# Nanobody substitutions against a Leptospira TetR family regulator

The target was a TetR family transcriptional regulator from Leptospira, or possibly one domain of it: MKTKKGEKDKLRVAILDSAIRYFKENGSGASGISGIMNHAGLTTGALYSHFSSKDELFGETICRELEKLEFQLSQTFKKEKKNALKVMIETYFEEERLVEVGDGCVYTALGSDMHRSQASYRARYEKYTEKVFQLFADCIQLQFPKESAEACYEKAMVLYSGMVGAMTMARTTKNLKVAHAILAAEKKHLIQSFVAKEK

The starting binder was a nanobody (VHH): QVQLQESGGGLVQAGGSLRLSCAASGRTLSDFPMGWYRQAPGKERELVATIFRVGITNYADSVRGRFTIARDNAKNTVYLQMNSLNPEDTAVYYCNASKFRLREGTLYHYWGQGTQVTVSS

Structure prediction before any mutation:
Amino acid sequence: MKTKKGEKDKLRVAILDSAIRYFKENGSGASGISGIMNHAGLTTGALYSHFSSKDELFGETICRELEKLEFQLSQTFKKEKKNALKVMIETYFEEERLVEVGDGCVYTALGSDMHRSQASYRARYEKYTEKVFQLFADCIQLQFPKESAEACYEKAMVLYSGMVGAMTMARTTKNLKVAHAILAAEKKHLIQSFVAKEK
Amino acid sequence: QVQLQESGGGLVQAGGSLRLSCAASGRTLSDFPMGWYRQAPGKERELVATIFRVGITNYADSVRGRFTIARDNAKNTVYLQMNSLNPEDTAVYYCNASKFRLREGTLYHYWGQGTQVTVSS
């Protein structure tokens, strides 16, 4: 049974889900409130019933996207266990992640915009980033039980930064052959370097 | 801050069982990977079992099949069930939680004080 509060909460979520896609495609600076709200099928007035500013909308949108990322990675780890790290790397480099910018990596698309957020939002982004790194570190630890926790966490940071770096470079060109070559080289290296070999 | 308190150690005959508990205070354990370690006299501390936040577990080869790590988030407690104990399992057993703090660039370890397990032949 829907209430007025339940309808308002669903509307807030719909705004956030539309906004993240629009922000990834256009960047924060080029995204106007009217463009965001038209994409969601809503008025500018509807925005201000849920958010006090574009900066608040951006911050809440990023936090929701990072929460979804952390959840998705958690589910992959739970399902795939020792194979999770390989699956996570392969999934990151899927064709859709390159060509569908609105569905791609938030760090690649919006990392510099996240840097320009208020300190309270940057602190929240940091907490999610810690969780993402910890999940990758846990996947590495499961594959290499004798590795120290420190080494696993360092490897997680290198691995994830490498994925984001490769995707960032691949998106600097419209030449898909070049973009795919960059991604293929990094994917191959990351699998060889961080994923335990089958016997 | 996380404070960890182990309990459940003691003297047991070979082939027996013990259940160790690690209760946490200060913060919830549900967000931490947790582990049990042990240190025998004159030896380095070694990992015995790990439980990750998502519930996946892993074990040292020497205890696989005999020991079980479990987490009870409602009680903020981690357990180590030790079956088929042998004298080589004699050690001080430590509970550990660890978390990387990105802001400080440091991995923090939280250790309990340890609980003695002695297995007589």
């Amino acid at each position: 049974m829907k209430t007025k509060k339940g309808e308002k909460d669903k509307l807030r979520v719909a705004i956030l889900d539309s906004a993240i896609r629009y922000f990834k495609e256009n960047g924060s600076g080029a995204s106007g409130i009217s463009g965001i709200m038209n994409h969601a099928g809503l008025t500018t007035g509807a925005l201000y019933s849920h958010f006090s500013s574009k900066d608040e909308l951006f911050g809440e949108t990023i936090c929701r996207e990072l929460e979804k990322l952390e959840f998705q990675l958690s589910q992959t780890f739970k399902k795939e266990k020792k194979n999770a790290l390989k699956v996570m790397i392969e999934t990151y480099f899927e064709e859709e992640r390159l060509v569908e910018v609105g569905d791609g990596c938030v760090y690649t698309a919006l990392g510099s915009d996240m840097h320009r957020s208020q300190a309270s939002y940057r602190a929240r982004y940091e907490k999610y980033t810690e969780k993402v790194f910890q999940l990758f570190a846990d996947c590495i630890q499961l594959q290499f039980p004798k590795e120290s926790a420190e080494a696993c966490y360092e490897k997680a940071m290198v691995l994830y930064s490498g994925m984001v770096g490769a995707m960032t470079m691949a998106r600097t060109t419209k030449n898909l052959k070049v973009a795919h070559a960059i991604l293929a080289a990094e994917k191959k290296h990351l699998i060889q370097s961080f994923v335990a070999k089958e016997k | 801050q996380v404070q960890l308190q182990e309990s459940g150690g003691g003297l047991v005959q070979a082939g027996g069982s013990l259940r160790l508990s690690c209760a946490a205070s200060g913060r919830t354990l549900s967000d931490f990977p947790m582990g049990w370690y042990r240190q025998a006299p004159g030896k380095e501390r070694e990992l015995v079992a790990t439980i990750f936040r998502v519930g996946i577990t892993n074990y040292a080869d020497s205890v696989r099949g005999r020991f079980t790590i479990a987490r009870d988030n409602a009680k903020n407690t981690v357990y180590l069930q030790m079956n088929s104990l042998n004298p080589e399992d004699t050690a001080v057993y430590y509970c550990n939680a660890s978390k990387f703090r990105l802001r400080e660039g440091t991995l923090y370890h939280y250790w309990g004080q340890g609980t003695q397990v002695t297995v007589s032949s």

Structures and effects on binding all came from a prediction model, so they are informed estimates and not measurements. Numbering runs sequentially along each chain, without an antibody scheme.

The site was mostly helical. In the starting design, the binder's CDR2 loop covered a largely nonpolar patch around target F77 and L142, using F52, V54, I56 and N58, while R53 formed a salt bridge with target E70. In CDR1, P33 rested against target Q134.

CDR3 covered a region mixing hydrophobic and acidic residues. Binder F100 met target Y153 and M157, L102 met T129, E130 and F133, and L107 met A149 and E150. Binder R103 paired with target E126, and H109 hydrogen-bonded to E150.

## F52L

The first candidate, F52L in CDR2, was far less likely to bind than the start, by the model. Binder F52 had lain against target F77, D138, Q141 and L142, whereas with leucine the nanobody could not be placed reliably. Leucine is hydrophobic too, but smaller and branched, so the pocket probably favored the broad, flat face of the ring.

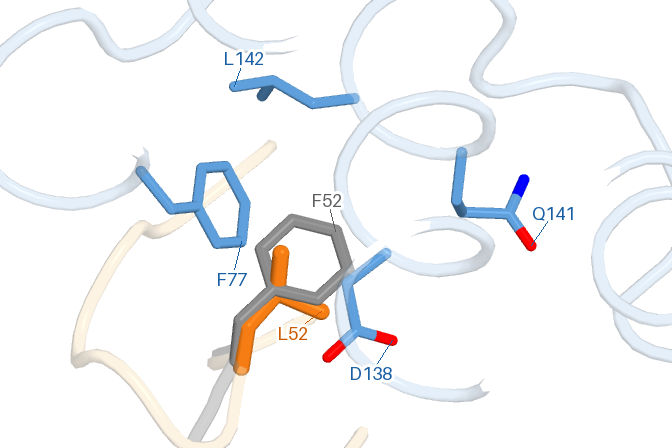
F52L laid onto the starting pose near target F77, D138, Q141 and L142, with the old side chain gray, the new one orange and target residues blue. Each close-up shows one of several predicted models, with close polar atoms joined by dashes; a bond that most other predictions lack is treated as absent in the text.

## R53T and H109N

Combining R53T in CDR2 with H109N in CDR3 was predicted to be neutral, and neither was kept. Binder R53 gave up its salt bridge to target E70 and hydrogen bond to S74, leaving a threonine that only grazed D138. N109 lost the hydrogen bond to target E150. These polar links seemed dispensable, perhaps because water can satisfy such groups about as well as a protein partner.

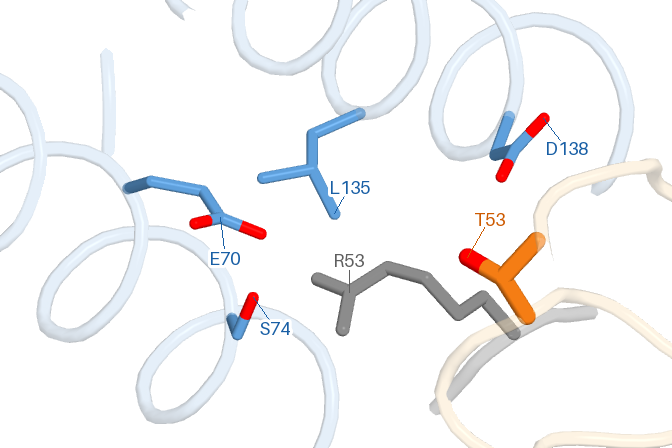
R53T with target E70, S74, L135 and D138.

## I56Y and L102T

With I56Y in CDR2 and L102T in CDR3, the candidate ranked far lower. Binder I56 had touched target F77, K81 and L142, and L102 had fitted against T129, E130 and F133, its backbone hydrogen-bonding to E130. No dependable complex emerged. Tyrosine may have crowded the first patch, or threonine may have underfilled the second, but their effects could not be separated.

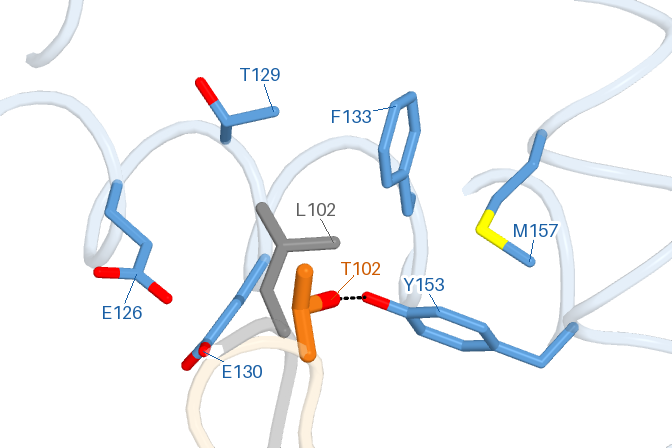
L102T with target E126, T129, E130, F133, Y153 and M157.

## R101K

The CDR3 substitution R101K left the ranking about the same and was not adopted. Arginine and lysine each only brushed target E130. Keeping the positive charge at a lightly engaged position plausibly changed little.

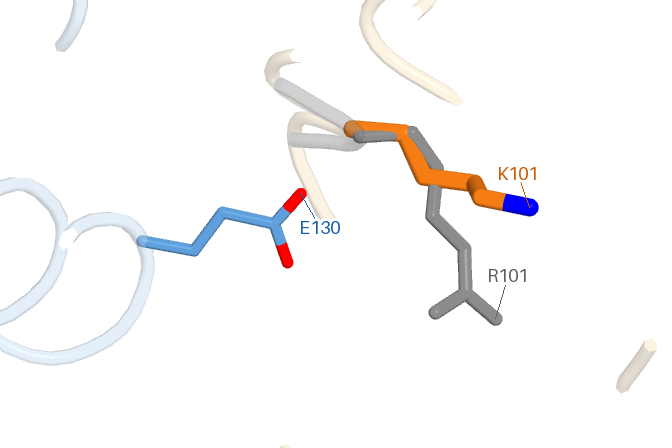
R101K beside target E130.

## F52L and I56L

Two CDR2 substitutions, F52L and I56L, were together predicted to be strongly deleterious. The original side chains had both touched target F77 and L142, but the model found no convincing arrangement for the variant. F52L had done the same alone, so this showed only that I56L did not rescue it.

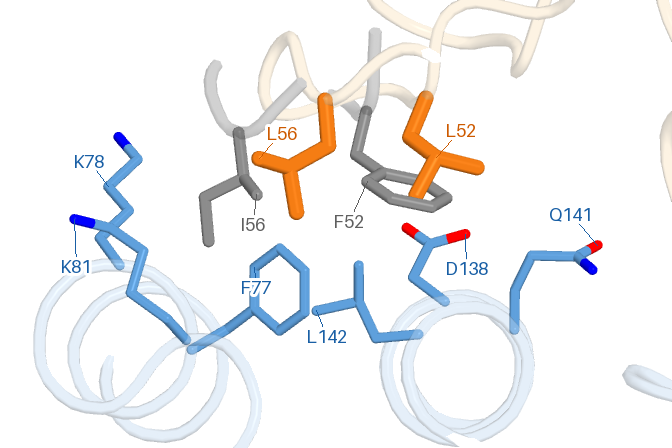
F52L and I56L with target F77, K78, K81, D138, Q141 and L142.

## I56V

I56V in CDR2 was predicted to boost binding and became the best design so far. Valine, one carbon smaller, retained the contact with target F77 but no longer reached K81 or L142. Elsewhere, the backbone of binder R103 gained a hydrogen bond to target E130, while several CDR3 contacts faded and binder R64 approached the like-charged target K82. A smaller side chain may have let the loop settle more comfortably, though the contacts did not clearly explain the gain.

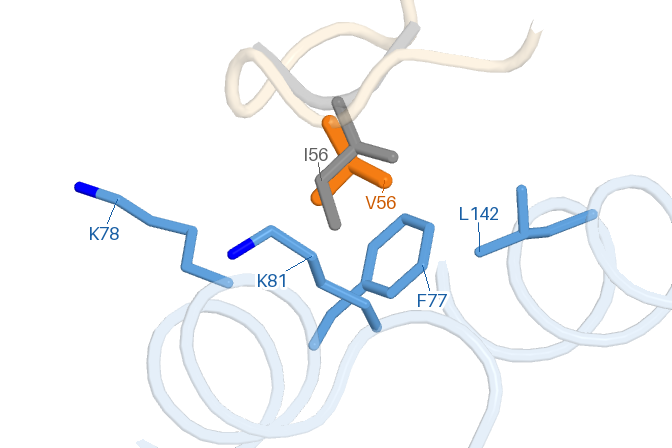
I56V with target F77, K78, K81 and L142.

## L107F

The candidate with L107F in CDR3 ranked higher and was carried forward alongside I56V. In the preceding design, leucine had touched only target E150, whereas phenylalanine spanned A149, E150 and Y153. Binder K99 also came against target E130, and R101 formed a salt bridge with it, although R103 lost its backbone hydrogen bond there. The larger ring probably covered this surface better and may have helped seat the rest of CDR3.

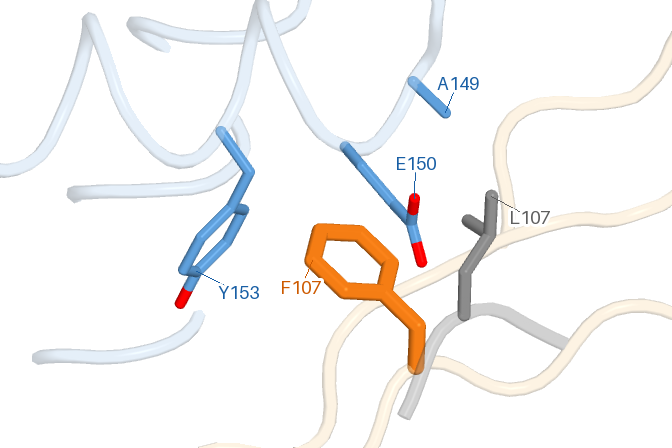
L107F with target A149, E150 and Y153.

## V54G and K99T

V54G in CDR2 with K99T in CDR3 was predicted to diminish binding. Binder V54 had nestled against target S74, F77 and K78, while glycine hardly reached K78. Threonine at 99 lost the lysine's contact with target E130. New CDR1 contacts, including a salt bridge from binder D31 to target K131, did not compensate. Either the lost nonpolar bulk or the lost positive charge could have been responsible.

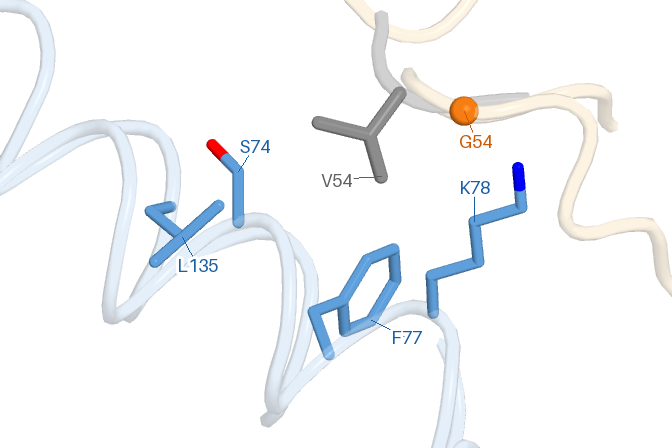
V54G with target S74, F77, K78 and L135.

## F52G and L102D

Pairing F52G in CDR2 with L102D in CDR3 made the nanobody much less likely to bind, by the model, which gave no trustworthy placement. Glycine removed the ring that had sat against target F77 and L142. Aspartate put a negative charge where leucine had touched target F133 and the acidic E126 and E130. Both were plausible liabilities, and neither could be singled out.

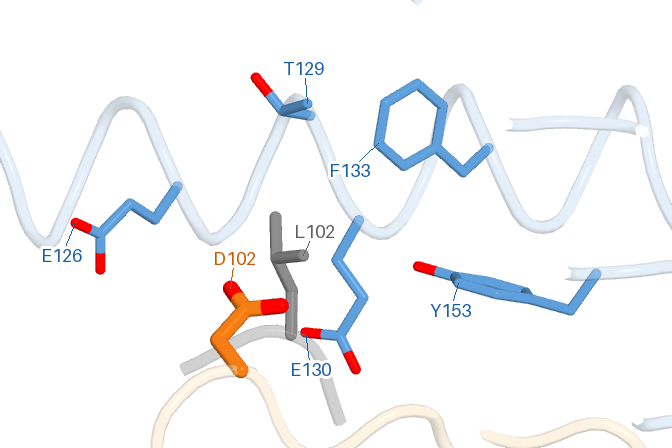
L102D with target E126, T129, E130, F133 and Y153.

## F100Y and H109N

The CDR3 pair F100Y and H109N was predicted to be beneficial, and both joined I56V and L107F in the best design so far. Tyrosine preserved the aromatic contact with target Y153, while asparagine gave up a hydrogen bond to E150. Salt bridges appeared from binder K99 to target E130 and from R103 to E126, although binder F107 lost touch with target Y153 and V54 with S74. Better charge pairing may explain the gain, but neither substitution was tested alone.

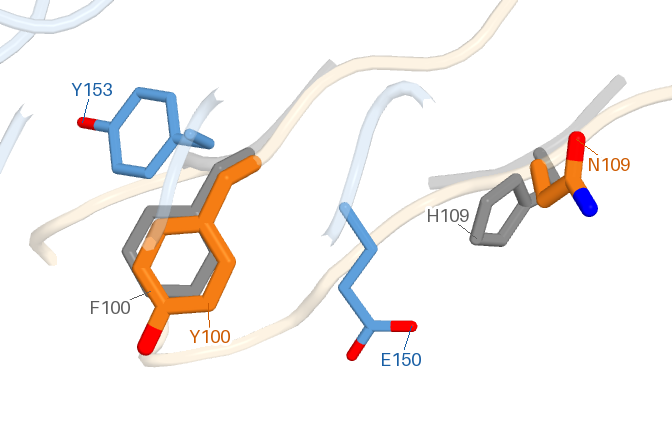
F100Y and H109N with target E150 and Y153.

## D31K and F52Y

D31K in CDR1 together with F52Y in CDR2 ranked lower than the best design so far. Lysine removed a like-charge pairing between binder D31 and target E130 but found no lasting partner. Tyrosine stayed against target F77, D138 and L142 and hydrogen-bonded to Q141, while binder K99 fitted less closely against target E130. The local changes looked favorable on paper, so the contacts offered no clear cause.

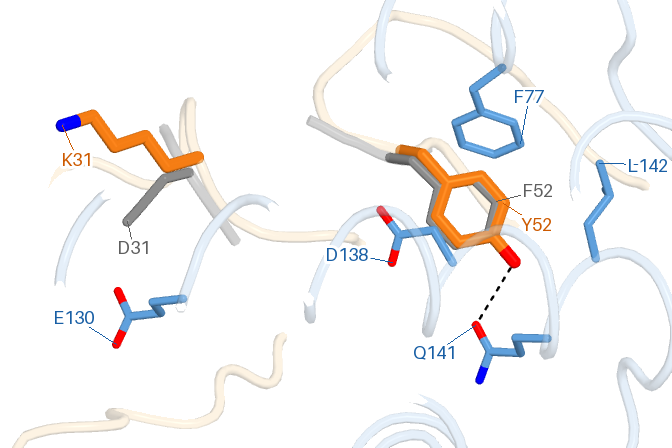
D31K and F52Y with target F77, E130, D138, Q141 and L142.

## F107Y

Adding a hydroxyl in CDR3 through F107Y was predicted to be deleterious. The ring still lay against target A149 and E150, but the salt bridges from binder K99 to target E130 and from R103 to E126 disappeared. The hydroxyl gained no hydrogen bond to the target, and accommodating it may have shifted the loop.

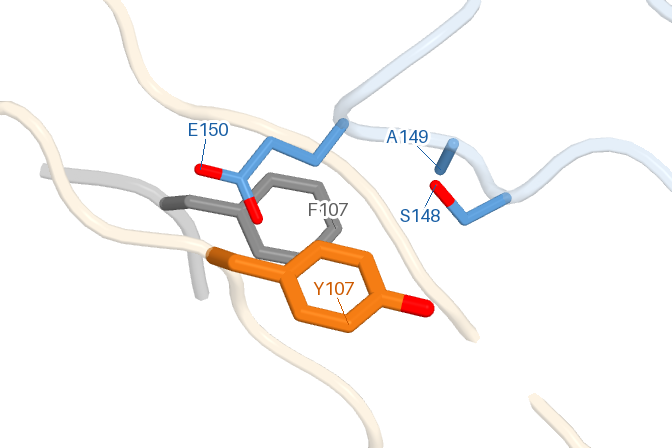
F107Y with target S148, A149 and E150.

## D31T and S98T

By the model, the candidate carrying D31T in CDR1 and S98T in CDR3 was less likely to bind. T31 made no persistent target contact, and T98 pressed against target A149, which serine had only skimmed. Binder K99 again loosened against target E130. For a second time, a candidate that removed the apparent repulsion at binder position 31 fell behind, though each time another substitution could have been the cause.

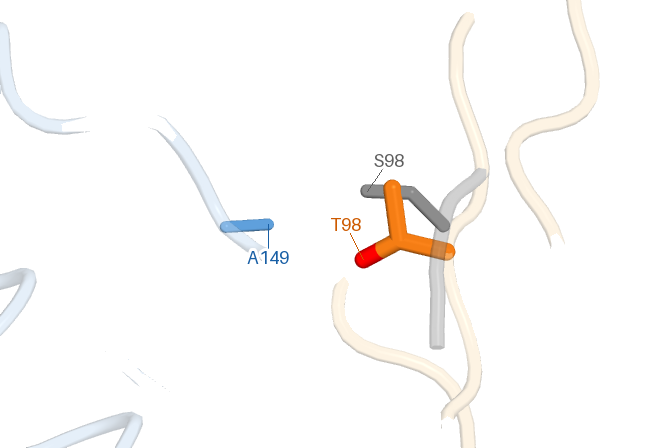
S98T beside target A149.

## S98L

On its own, S98L in CDR3 was predicted to diminish binding. Leucine made fuller contact with target A149 than serine had, and binder R53, V54 and F107 gained contacts as well. Added contact therefore did not guarantee a better prediction. Taken with the threonine variant, this suggested limited room at binder position 98.

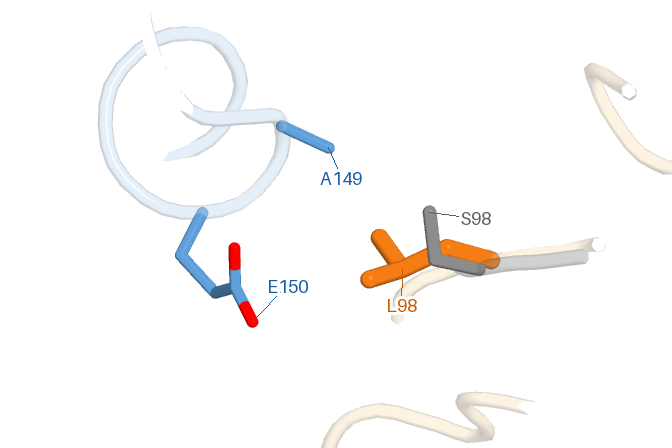
S98L with target A149 and E150.

## V54L

Enlarging a CDR2 side chain with V54L lowered the ranking. Valine had touched target F77 and K78, whereas leucine touched S74 and K78 and lost F77. Binder K99 also sat less snugly against target E130. Together with the earlier glycine variant, this suggested that compact valine was about the size needed to meet the F77 ring.

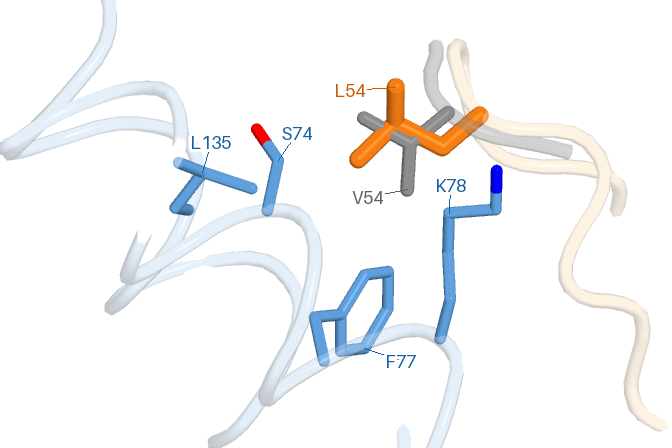
V54L with target S74, F77, K78 and L135.

## S98G and Y100F

S98G and Y100F, both in CDR3, were jointly predicted to be neutral and were not kept. Glycine, like serine, lay just within reach of target A149, and phenylalanine maintained the contact with Y153. Unless the two effects canceled, a small residue sufficed at binder position 98 and the hydroxyl at 100 mattered little. That was further reason not to credit the earlier gain to F100Y alone.

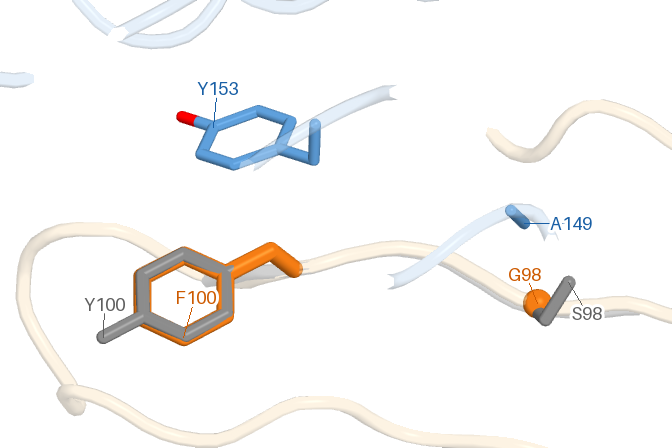
S98G and Y100F with target A149 and Y153.

## F52Q

F52Q in CDR2 was predicted to be deleterious. Glutamine still reached target F77 and D138 but lost Q141 and L142. A narrower, polar side chain probably covered the pocket less well than phenylalanine. Unlike leucine in the starting design, it left a recognizable complex, but the backgrounds differed, so the two could not be compared directly.

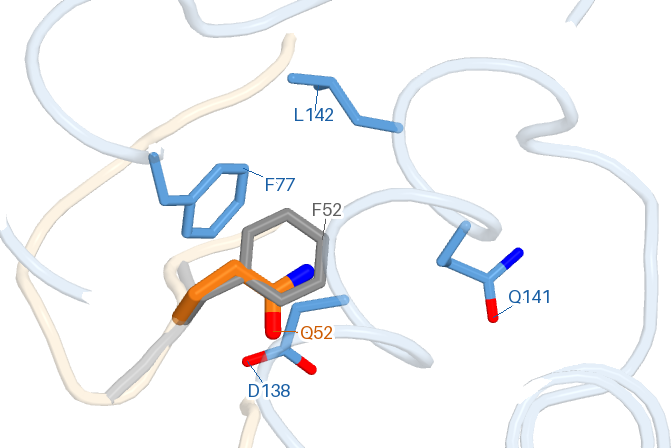
F52Q with target F77, D138, Q141 and L142.

## The best design and what the target favors

The best design overall carried I56V, F100Y, L107F and H109N. It ranked far higher than the start, and its interface was predicted with confidence.

Its sequence was: QVQLQESGGGLVQAGGSLRLSCAASGRTLSDFPMGWYRQAPGKERELVATIFRVGVTNYADSVRGRFTIARDNAKNTVYLQMNSLNPEDTAVYYCNASKYRLREGTFYNYWGQGTQVTVSS

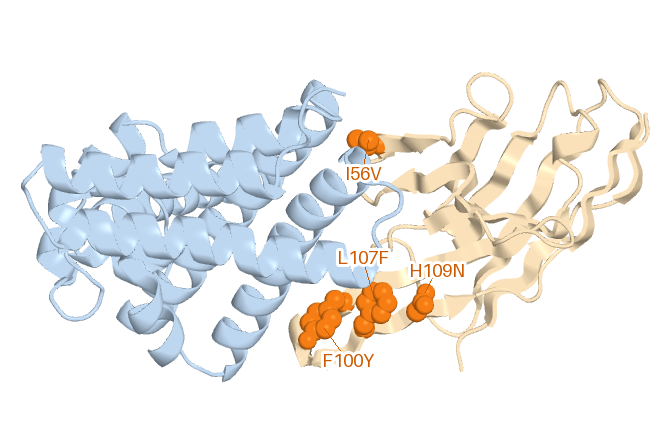
The whole final complex, with the target pale blue, the binder pale orange and side chains that differ from the start as orange spheres.

In CDR2, the predictions favor phenylalanine at binder position 52, set among target F77, D138, Q141 and L142. Every candidate that replaced it ranked lower. Beside it, they favor compact valines at 54 and 56, against target F77 and K78. The salt bridge from binder R53 to target E70 appeared less important.

In CDR3, they favor phenylalanine at 107 over target A149 and E150, an aromatic ring at 100 against target Y153, and a small residue at 98. Leucine at 102, beside target F133, is best retained, although it was only replaced alongside other substitutions. Binder K99, R101 and R103 supplied positive charges that matched target E130 and E126, while position 109 needed no steady target contact.

The predictions argue against extra bulk at 54 or 98, a hydroxyl on the ring at 107 and, more tentatively, a polar or acidic residue at 102. Above all, they argue against giving up the ring at 52.